User: A tyrosine flanked by an arginine and a lysine stands out in a loop of this target, a Hint domain-containing protein from Chitinibacteraceae.

The target sequence is: MQTHSQDKIENLARSISNGGLVAGTQVWTDQGLKPIEAIEVGDMVLSKPENGDGGQQYKRVVKTFVHEAKEILELRVKVGEKTKVIYPTANHPFWVVEEKEEWRELANGELVSSSTFTEIGWLPADELIRYKHHVQLSDGSLAMVSAILPVYCTKEQGVGFIPLLQDPNRHDYGNLTDFNRGRKFIPGEYDPTEDDWDDDDPYLKVRVYNFEVEDFHTYFVDCGVWVHM

The starting minibinder is: MIITYKELLRELGDIIKEIEKMKDKKFRKELMYLADKLGELIQNYDDPEKVKEVFKKLAEKGSKGNEFIKKKYEEYGKDGKKKLVN

Predicted starting complex, target first:
Amino acid sequence: MQTHSQDKIENLARSISNGGLVAGTQVWTDQGLKPIEAIEVGDMVLSKPENGDGGQQYKRVVKTFVHEAKEILELRVKVGEKTKVIYPTANHPFWVVEEKEEWRELANGELVSSSTFTEIGWLPADELIRYKHHVQLSDGSLAMVSAILPVYCTKEQGVGFIPLLQDPNRHDYGNLTDFNRGRKFIPGEYDPTEDDWDDDDPYLKVRVYNFEVEDFHTYFVDCGVWVHM
Amino acid sequence: MIITYKELLRELGDIIKEIEKMKDKKFRKELMYLADKLGELIQNYDDPEKVKEVFKKLAEKGSKGNEFIKKKYEEYGKDGKKKLVN
């Protein structure tokens, strides 16, 4: 039987070839946050060893990648009371931790709970499970995956539609994000009025970015989410 | 056996993953909305004001479903046997 570390490495091999994140994704560097599309060979990015062991340090970018016409997801994570969003390709890997809570009855009849945290390791974005999986943040905390949503085409190239699930007064509709402008939210409700030709390929495709980090092969994005190359 | 709210939420997560695979877009959308509201209830079970807000949203959704049924009923009356309309 393979070890957990070997299983994690094998999953990464499947994802490295063409995964990525949209323009405007902020990468943690020694010079502060830098948009992923501006990352260059020689930049020093915050990183952590890909096997999960060891501390954070800045490591050198050794190669950059650009992939055209890739489908993306809206990944929502809960940080405290706030929702943060990331736009990965389906195969982009995240370090996953799962919490399991158990209740026990004490001798006096009181119920107490305890939690066990299991590091699952690297999973691609489309294998994340809402409410069950947590991603690791740069401050060592965990953020629950609160949604994994497809991004649909609109009539405007580079502008994606994401249905609202949280507000019944708006759930007949959704919101737009302009990926031509680095993930710019477009205020207001959007009513998808078309057409549907339907189902054949309704998903938005955009340019995505990735890069290789020396030795560690990992980096941190946006609110500090730990990802693999 | 005692099922915690976090464990119930994890079970809901697995159910949502299965709902996402459904091909019937309308039914999938309705189930996803209900699953989303159930998730809000589970996460906020001990906050009466948040629970009340979720039930208010569910009631509004049910009202829209009633309007859909009313429209279908009226269409049937116009195109079918007028006994039901009179």
């Amino acid at each position: 039987m393979q070890t957990h570390s070997q299983d994690k490495i094998e999953n990464l091999a499947r994802s490295i070839s063409n995964g990525g994140l949209v323009a405007g994704t902020q990468v943690w560097t020694d010079q502060g946050l830098k948009p992923i599309e501006a990352i260059e060979v020689g930049d020093m990015v915050l990183s952590k060893p890909e096997n999960g062991d060891g501390g954070q340090q800045y490591k050198r970018v050794v190669k950059t990648f650009v992939h055209e016409a890739k489908e993306i997801l809206e990944l929502r994570v809960k940080v405290g009371e706030k929702t943060k969003v990331i736009y990965p390709t389906a195969n982009h890997p995240f370090w996953v931790v799962e919490e399991k809570e158990e209740w026990r009855e004490l001798a006096n009849g009181e119920l107490v709970s305890s939690s066990t945290f299991t590091e699952i390791g690297w999973l691609p974005a489309d294998e994340l499970i809402r409410y069950k999986h947590h991603v690791q943040l740069s401050d060592g905390s965990l953020a629950m995956v609160s949604a994994i949503l497809p991004v649909y085409c609109t009539k405007e190239q580079g502008v994606g539609f994401i249905p609202l699930l949280q507000d019944p007064n708006r759930h007949d509709y959704g919101n737009l994000t302009d990926f031509n402008r680095g993930r710019k939210f477009i205020p207001g409700e959007y009513d998808p009025t078309e057409d549907d030709w339907d189902d054949d390929d309704p998903y938005l495709k955009v340019r995505v970015y990735n890069f290789e980090v020396e030795d560690f092969h990992t980096y941190f994005v946006d609110c500090g989410v730990w990802v693999h190359m | 056996m005692i099922i915690t709210y976090k464990e119930l939420l994890r079970e809901l997560g697995d159910i949502i993953k299965e709902i996402e695979k459904m091909k019937d877009k309308k039914f999938r959308k309705e189930l996803m909305y209900l699953a989303d509201k159930l998730g809000e209830l589970i996460q906020n079970y001990d906050d009466p004001e948040k629970v009340k807000e979720v039930f208010k949203k569910l009631a509004e959704k049910g009202s829209k479903g009633n309007e859909f049924i009313k429209k279908k009923y009226e269409e049937y009356g116009k195109d079918g046997k007028k006994k039901l309309v009179n």

How do the two meet?

Advisor: All structures and outcomes here are computed, and none is measured. That tyrosine, the target's Tyr131, lies against the binder's first helix. The binder's first strand rests on target Trp103, and its second helix reaches target Arg130 and Pro168. Each change is made in the binder and judged against the baseline, the best design so far.

User: What comes of changing isoleucine 16 to leucine and methionine 32 to glutamine?

Advisor: The design is a far poorer predicted binder, with no reliable placement on the target. Binder Ile16 packs against target Arg130 and Tyr131, while binder Met32 grazes Arg130 and Leu165. Altered branching or added polarity could each disturb this patch.

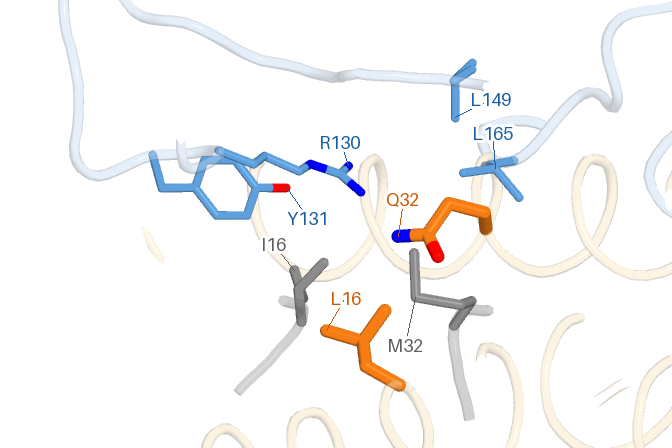
Leucine 16 and glutamine 32 overlaid on the earlier pose near Arg130 and Tyr131, with old side chains gray, new ones orange and target residues blue. Only one of the repeated predictions is pictured each time, with dashes for its possible hydrogen bonds; the text counts only contacts that most of the models share.

User: And threonine 4 to tryptophan, aspartate 14 to tryptophan and lysine 57 to phenylalanine?

Advisor: This is a much poorer predicted binder, and its position is uncertain. The original residues meet, respectively, the target's Glu101 to Trp103 strand, Lys132 and Pro168. The large rings may crowd those surfaces, though none can be singled out.

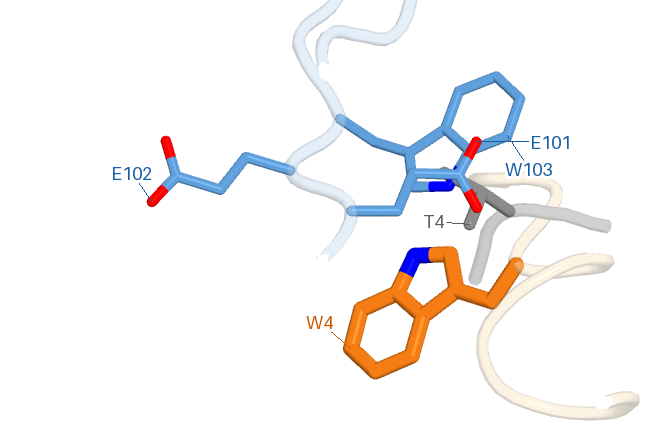
Tryptophan 4 beside target Glu101, Glu102 and Trp103.

User: What about glutamate 40 to aspartate and lysine 64 to arginine?

Advisor: Predicted binding is about the same, so the baseline stays. Both changes preserve charge, and neither position holds the target steadily before or after.

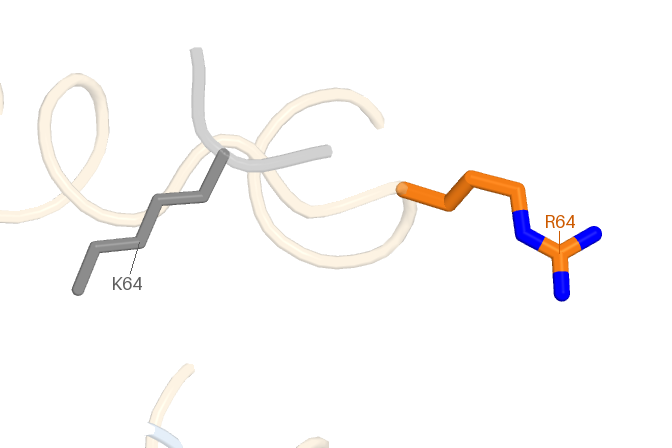
Lysine 64 to arginine, with the old binder overlaid on the new pose and no target residue nearby.

User: How do arginine 10 to methionine and lysine 82 to leucine fare?

Advisor: They give a better predicted binder, which becomes the baseline. Binder Arg10 pairs with target Glu98 but also puts positive charge beside Lys132. Methionine packs against target Glu99 and Lys132, plausibly trading that salt bridge for relief from repulsion. Position 82 has no lasting target contact, but may contribute too.

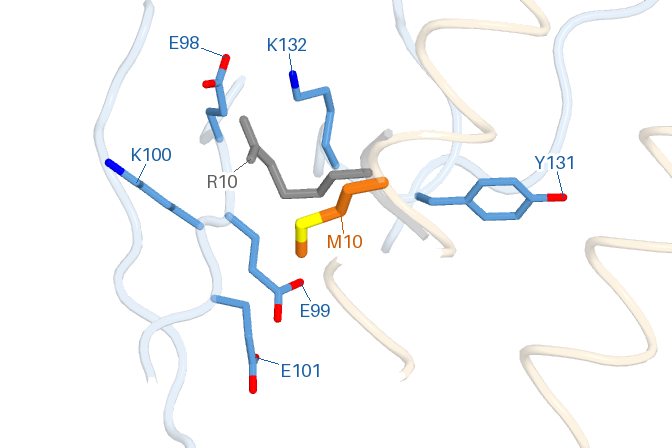
Arginine 10 to methionine among target Glu98, Glu99 and Lys132.

User: Suppose we change isoleucine 16 to tyrosine and lysine 37 to glutamine?

Advisor: The result is a poorer predicted binder. Tyrosine lies against target Arg130 just as isoleucine does, and position 37 stays off the interface. The contacts leave the decline unexplained.

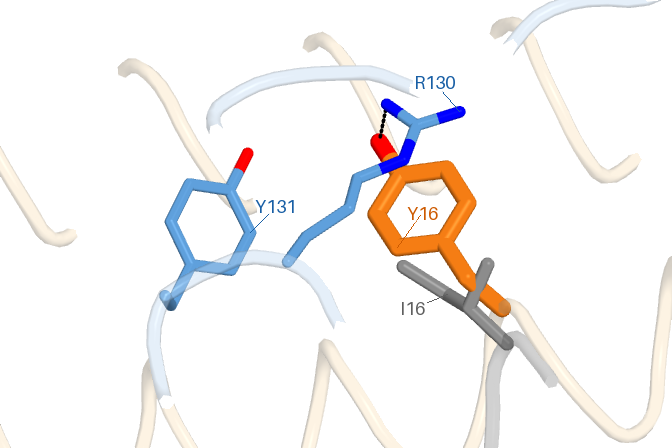
Isoleucine 16 to tyrosine beside target Arg130 and Tyr131.

User: What happens with lysine 6 to valine and valine 85 to leucine?

Advisor: That makes a far poorer predicted binder. Binder Lys6 forms a salt bridge with target Glu99, packs against Glu101 and hydrogen-bonds to Ser115. Short, uncharged valine merely rests against Glu99, a likely cost on this acidic strand. Position 85 also loses its contact with target Leu111.

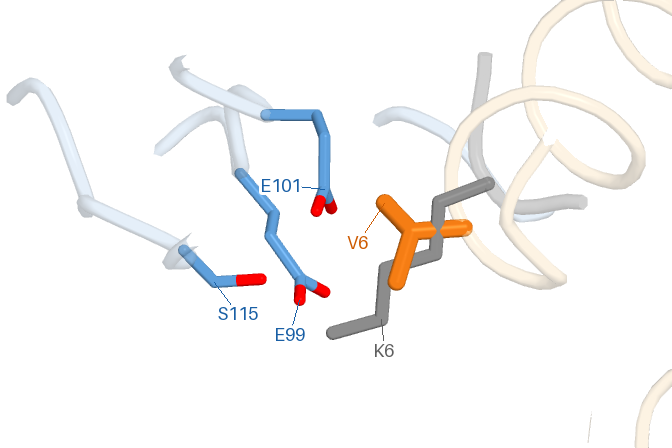
Lysine 6 to valine near target Glu99, Glu101 and Ser115.

User: And tyrosine 45 to glycine with tyrosine 76 to phenylalanine?

Advisor: This pair yields a far better predicted binder and is carried forward. Neither position has a steady target contact before or after, so direct contacts do not explain it. Glycine may ease a turn in the binder's loop. Elsewhere, binder Glu7 gains a hydrogen bond to target Trp103, while binder Ile2 leaves Leu111.

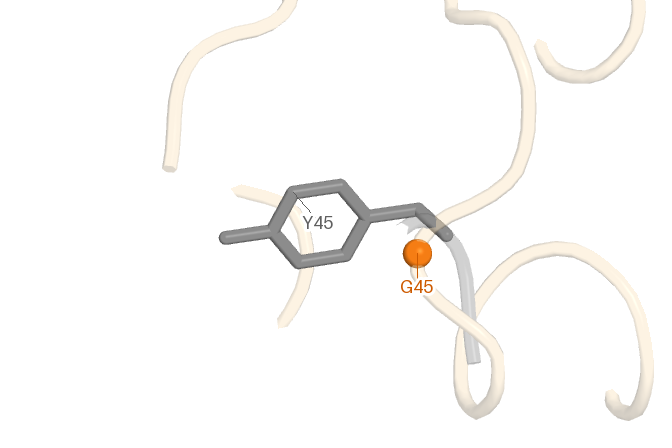
Tyrosine 45 to glycine, with no target residue nearby.

User: What about isoleucine 3 to glycine and glycine 13 to glutamate?

Advisor: The design is a much poorer predicted binder, without a dependable pose. Binder Gly13 skims target Ile129, Arg130 and Tyr131, perhaps leaving no room for a side chain. Binder Ile3 only brushes target Trp103, but glycine there could loosen the strand.

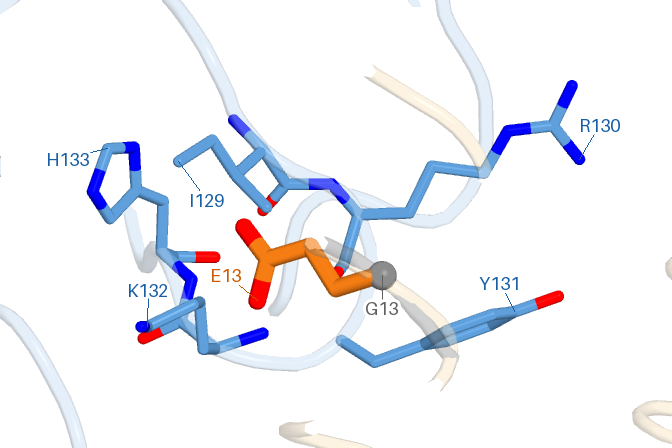
Glutamate 13 overlaid on the earlier pose near target Ile129, Arg130 and Tyr131.

User: How about tyrosine 33 to histidine, glycine 39 to leucine and glutamine 43 to phenylalanine?

Advisor: They produce a far poorer predicted binder with no settled placement. Binder Tyr33 lies along target Gln166, Asp167 and Pro168, which a smaller ring may cover less well. The other changes add bulk where the binder lightly touches target Tyr131.

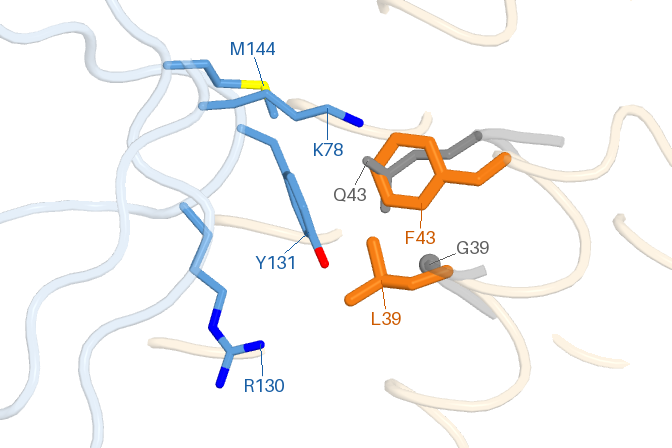
Phenylalanine 43 and leucine 39 overlaid on the earlier pose near target Lys78, Tyr131 and Met144.

User: What do glutamate 7 to leucine, glutamine 43 to methionine and valine 85 to alanine do?

Advisor: Together they make a poorer predicted binder. Leucine cannot keep glutamate's hydrogen bond to target Trp103, and alanine loses valine's packing on the same residue. Methionine settles against target Lys78 and Met144, apparently without compensating.

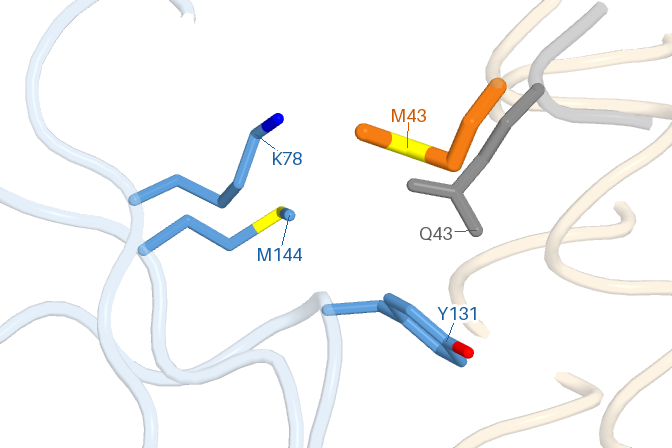
Glutamine 43 to methionine near target Lys78, Tyr131 and Met144.

User: And aspartate 14 to leucine with lysine 25 to phenylalanine?

Advisor: The design is a comparable predicted binder and is not kept. Position 14 exchanges its salt bridge with target Lys132 for packing on Ile129. Phenylalanine lies against target Tyr152 and Trp197, where lysine only grazes Trp197. These gains and losses may cancel.

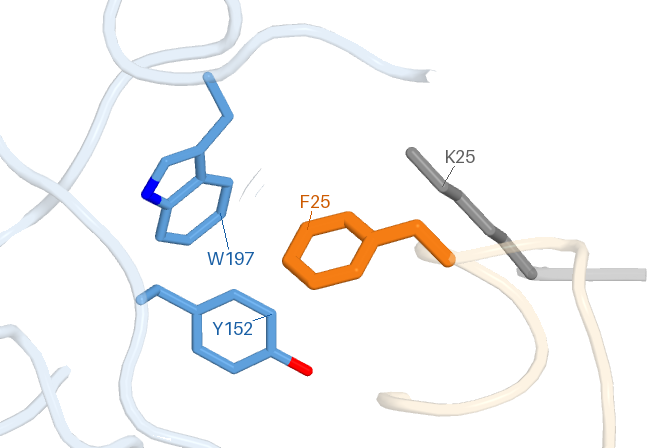
Lysine 25 to phenylalanine beside target Tyr152 and Trp197.

User: What follows from glutamate 20 to isoleucine and valine 85 to phenylalanine?

Advisor: Predicted binding hardly moves, and the baseline stands. Phenylalanine keeps valine's contact with target Trp103 and adds Leu111, while position 20 loses its faint touch on Arg130 and Ile148. Binder Ile2 gains a backbone hydrogen bond to Trp103, but binder Glu7 and Lys17 lose their hydrogen bonds.

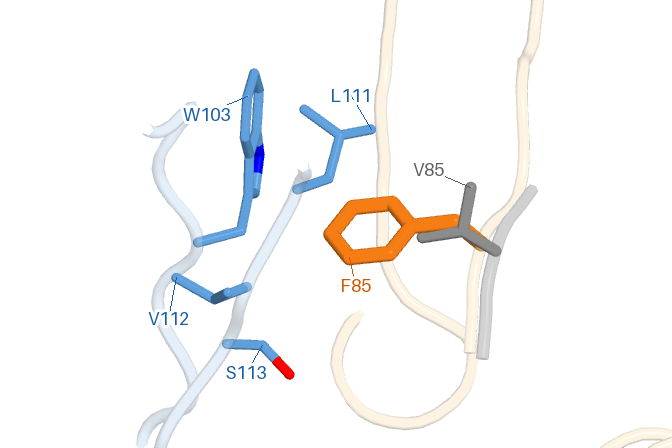
Valine 85 to phenylalanine beside target Trp103 and Leu111.

User: Suppose we change leucine 9 to valine, glycine 13 to tyrosine and aspartate 14 to phenylalanine?

Advisor: That is a much poorer predicted binder, with no trustworthy pose. Valine may fall short of target Tyr131, which leucine packs against. A side chain at position 13 may again crowd that loop, and the salt bridge to target Lys132 is also removed.

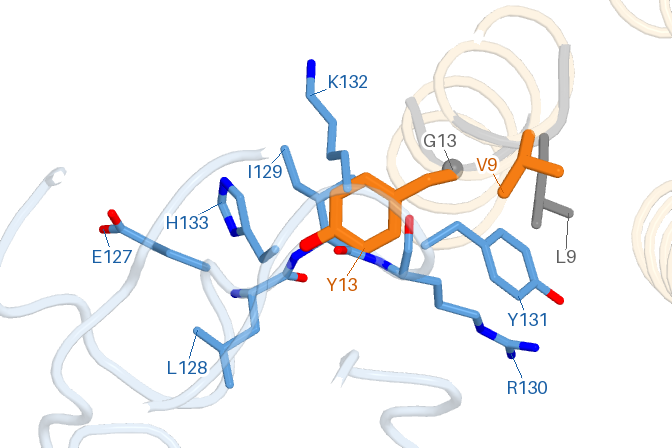
Valine 9 and tyrosine 13 overlaid on the earlier pose along target Glu127 to His133.

User: What about glycine 39 to tyrosine and valine 85 to isoleucine?

Advisor: A far poorer predicted binder results, and its placement is unresolved. Isoleucine adds little bulk beside target Trp103, where even phenylalanine can fit. Tyrosine is the likelier cause, since binder Gly39 already skims target Tyr131.

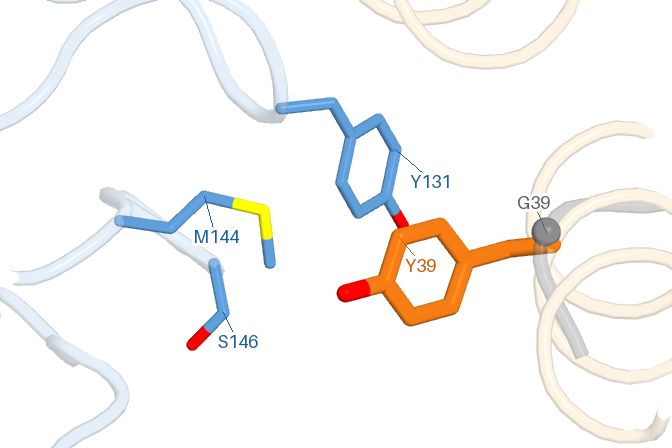
Tyrosine 39 overlaid on the earlier pose near target Tyr131, Met144 and Ser146.

User: And threonine 4 to arginine with leucine 9 to valine?

Advisor: This design is a much poorer predicted binder that finds no convincing position. Binder Thr4 hydrogen-bonds to target Glu101 and packs against Trp103, a fit long arginine may spoil despite the nearby acids. Valine again shortens the side chain facing target Tyr131.

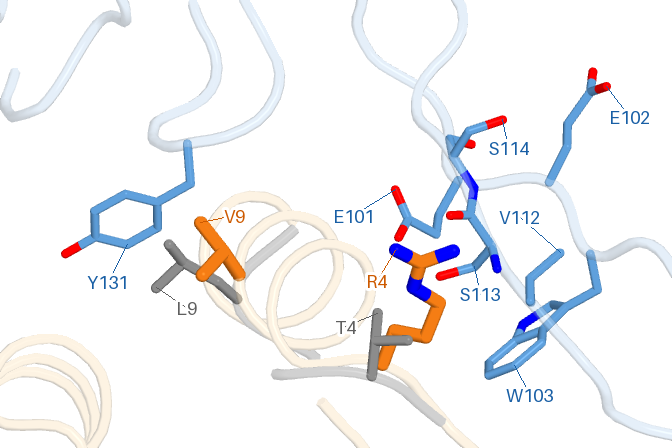
Arginine 4 and valine 9 overlaid on the earlier pose near target Glu101, Trp103 and Tyr131.

User: How do glutamate 30 to phenylalanine and aspartate 36 to serine fare?

Advisor: They give a far poorer predicted binder, with its pose in doubt. Serine lacks the charge that pairs binder Asp36 with target Arg130, a plausible cause. Phenylalanine could also disturb the packing of binder Glu30 against target Pro168.

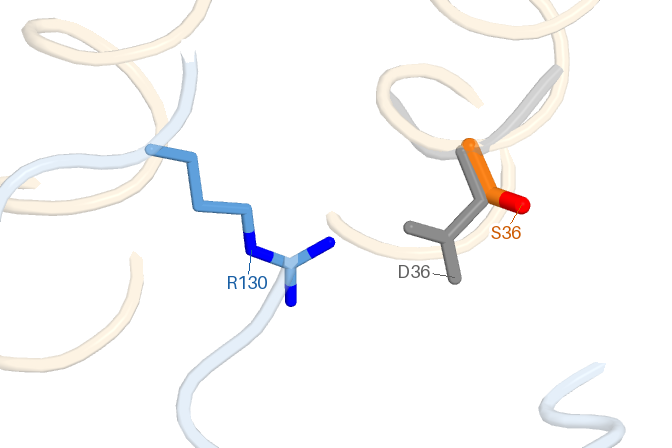
Serine 36 overlaid on the earlier pose beside target Arg130.

User: What about glutamate 7 to lysine and aspartate 14 to glutamate?

Advisor: It is neither a better nor a poorer predicted binder, so the baseline remains. Glutamate 14 preserves the salt bridge with target Lys132. Position 7 loses its hydrogen bond to target Trp103 but gains a backbone one with Glu101.

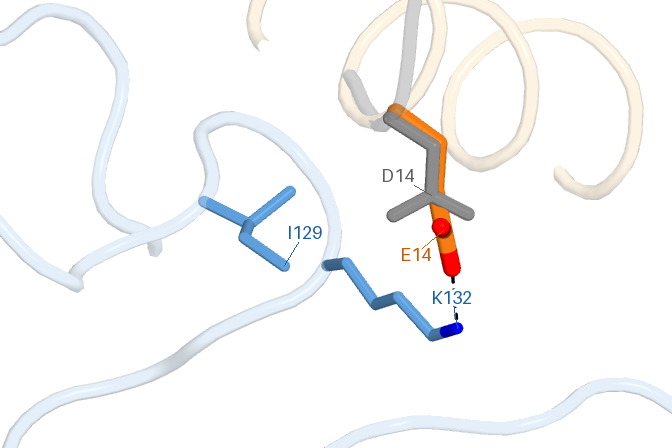
Aspartate 14 to glutamate near target Ile129 and Lys132.

User: And aspartate 14 to valine, phenylalanine 55 to leucine and alanine 59 to valine?

Advisor: These make a better predicted binder and become the baseline. Valine 14 only brushes target Ile129 and Lys132, suggesting that the salt bridge is dispensable. Positions 55 and 59 have no steady target contact and may adjust the binder's own packing. Binder Lys29 newly packs against target Gln166, but no single change can take the credit.

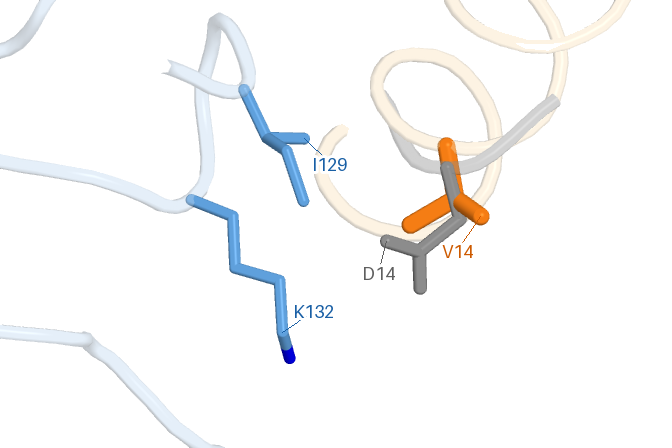
Aspartate 14 to valine near target Ile129 and Lys132.

User: Which design is best overall, and what does this target want?

Advisor: That last one is a far better predicted binder than the start, with a confidently modelled interface. It carries Met10, Val14, Gly45, Leu55, Val59, Phe76 and Leu82.

Its sequence is: MIITYKELLMELGVIIKEIEKMKDKKFRKELMYLADKLGELIQNGDDPEKVKEVLKKLVEKGSKGNEFIKKKYEEFGKDGKLKLVN

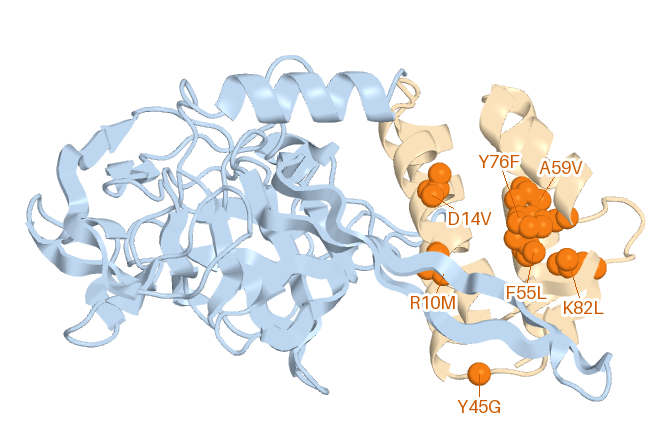
The final complex, with the target pale blue, the binder pale orange and changed side chains as orange spheres.

Advisor: The predictions favor nonpolar packing around the target's tyrosine loop, with binder Leu9 and Leu12 against Tyr131, Ile16 against Arg130, and uncharged Met10 beside Lys132. Binder Ile2 and compact Thr4 rest on target Trp103, and the ring of binder Tyr33 covers Leu165 to Pro168.

Complementary charges surround this packing. Binder Lys6, Lys25 and Lys29 pair with target Glu99, Asp199 and Asp172, while binder Glu20 and Asp36 meet Arg130. Binder Lys17 hydrogen-bonds to the backbone of target Asp126 and Leu128. Positions 7, 14, 20 and 25 appear more tolerant of replacement.

Although changes made together leave individual effects uncertain, the predictions argue against side chains at binder glycines 13 and 39, bulk at position 4, shortening Leu9, replacing Ile16, and removing the charges of Lys6 or Asp36.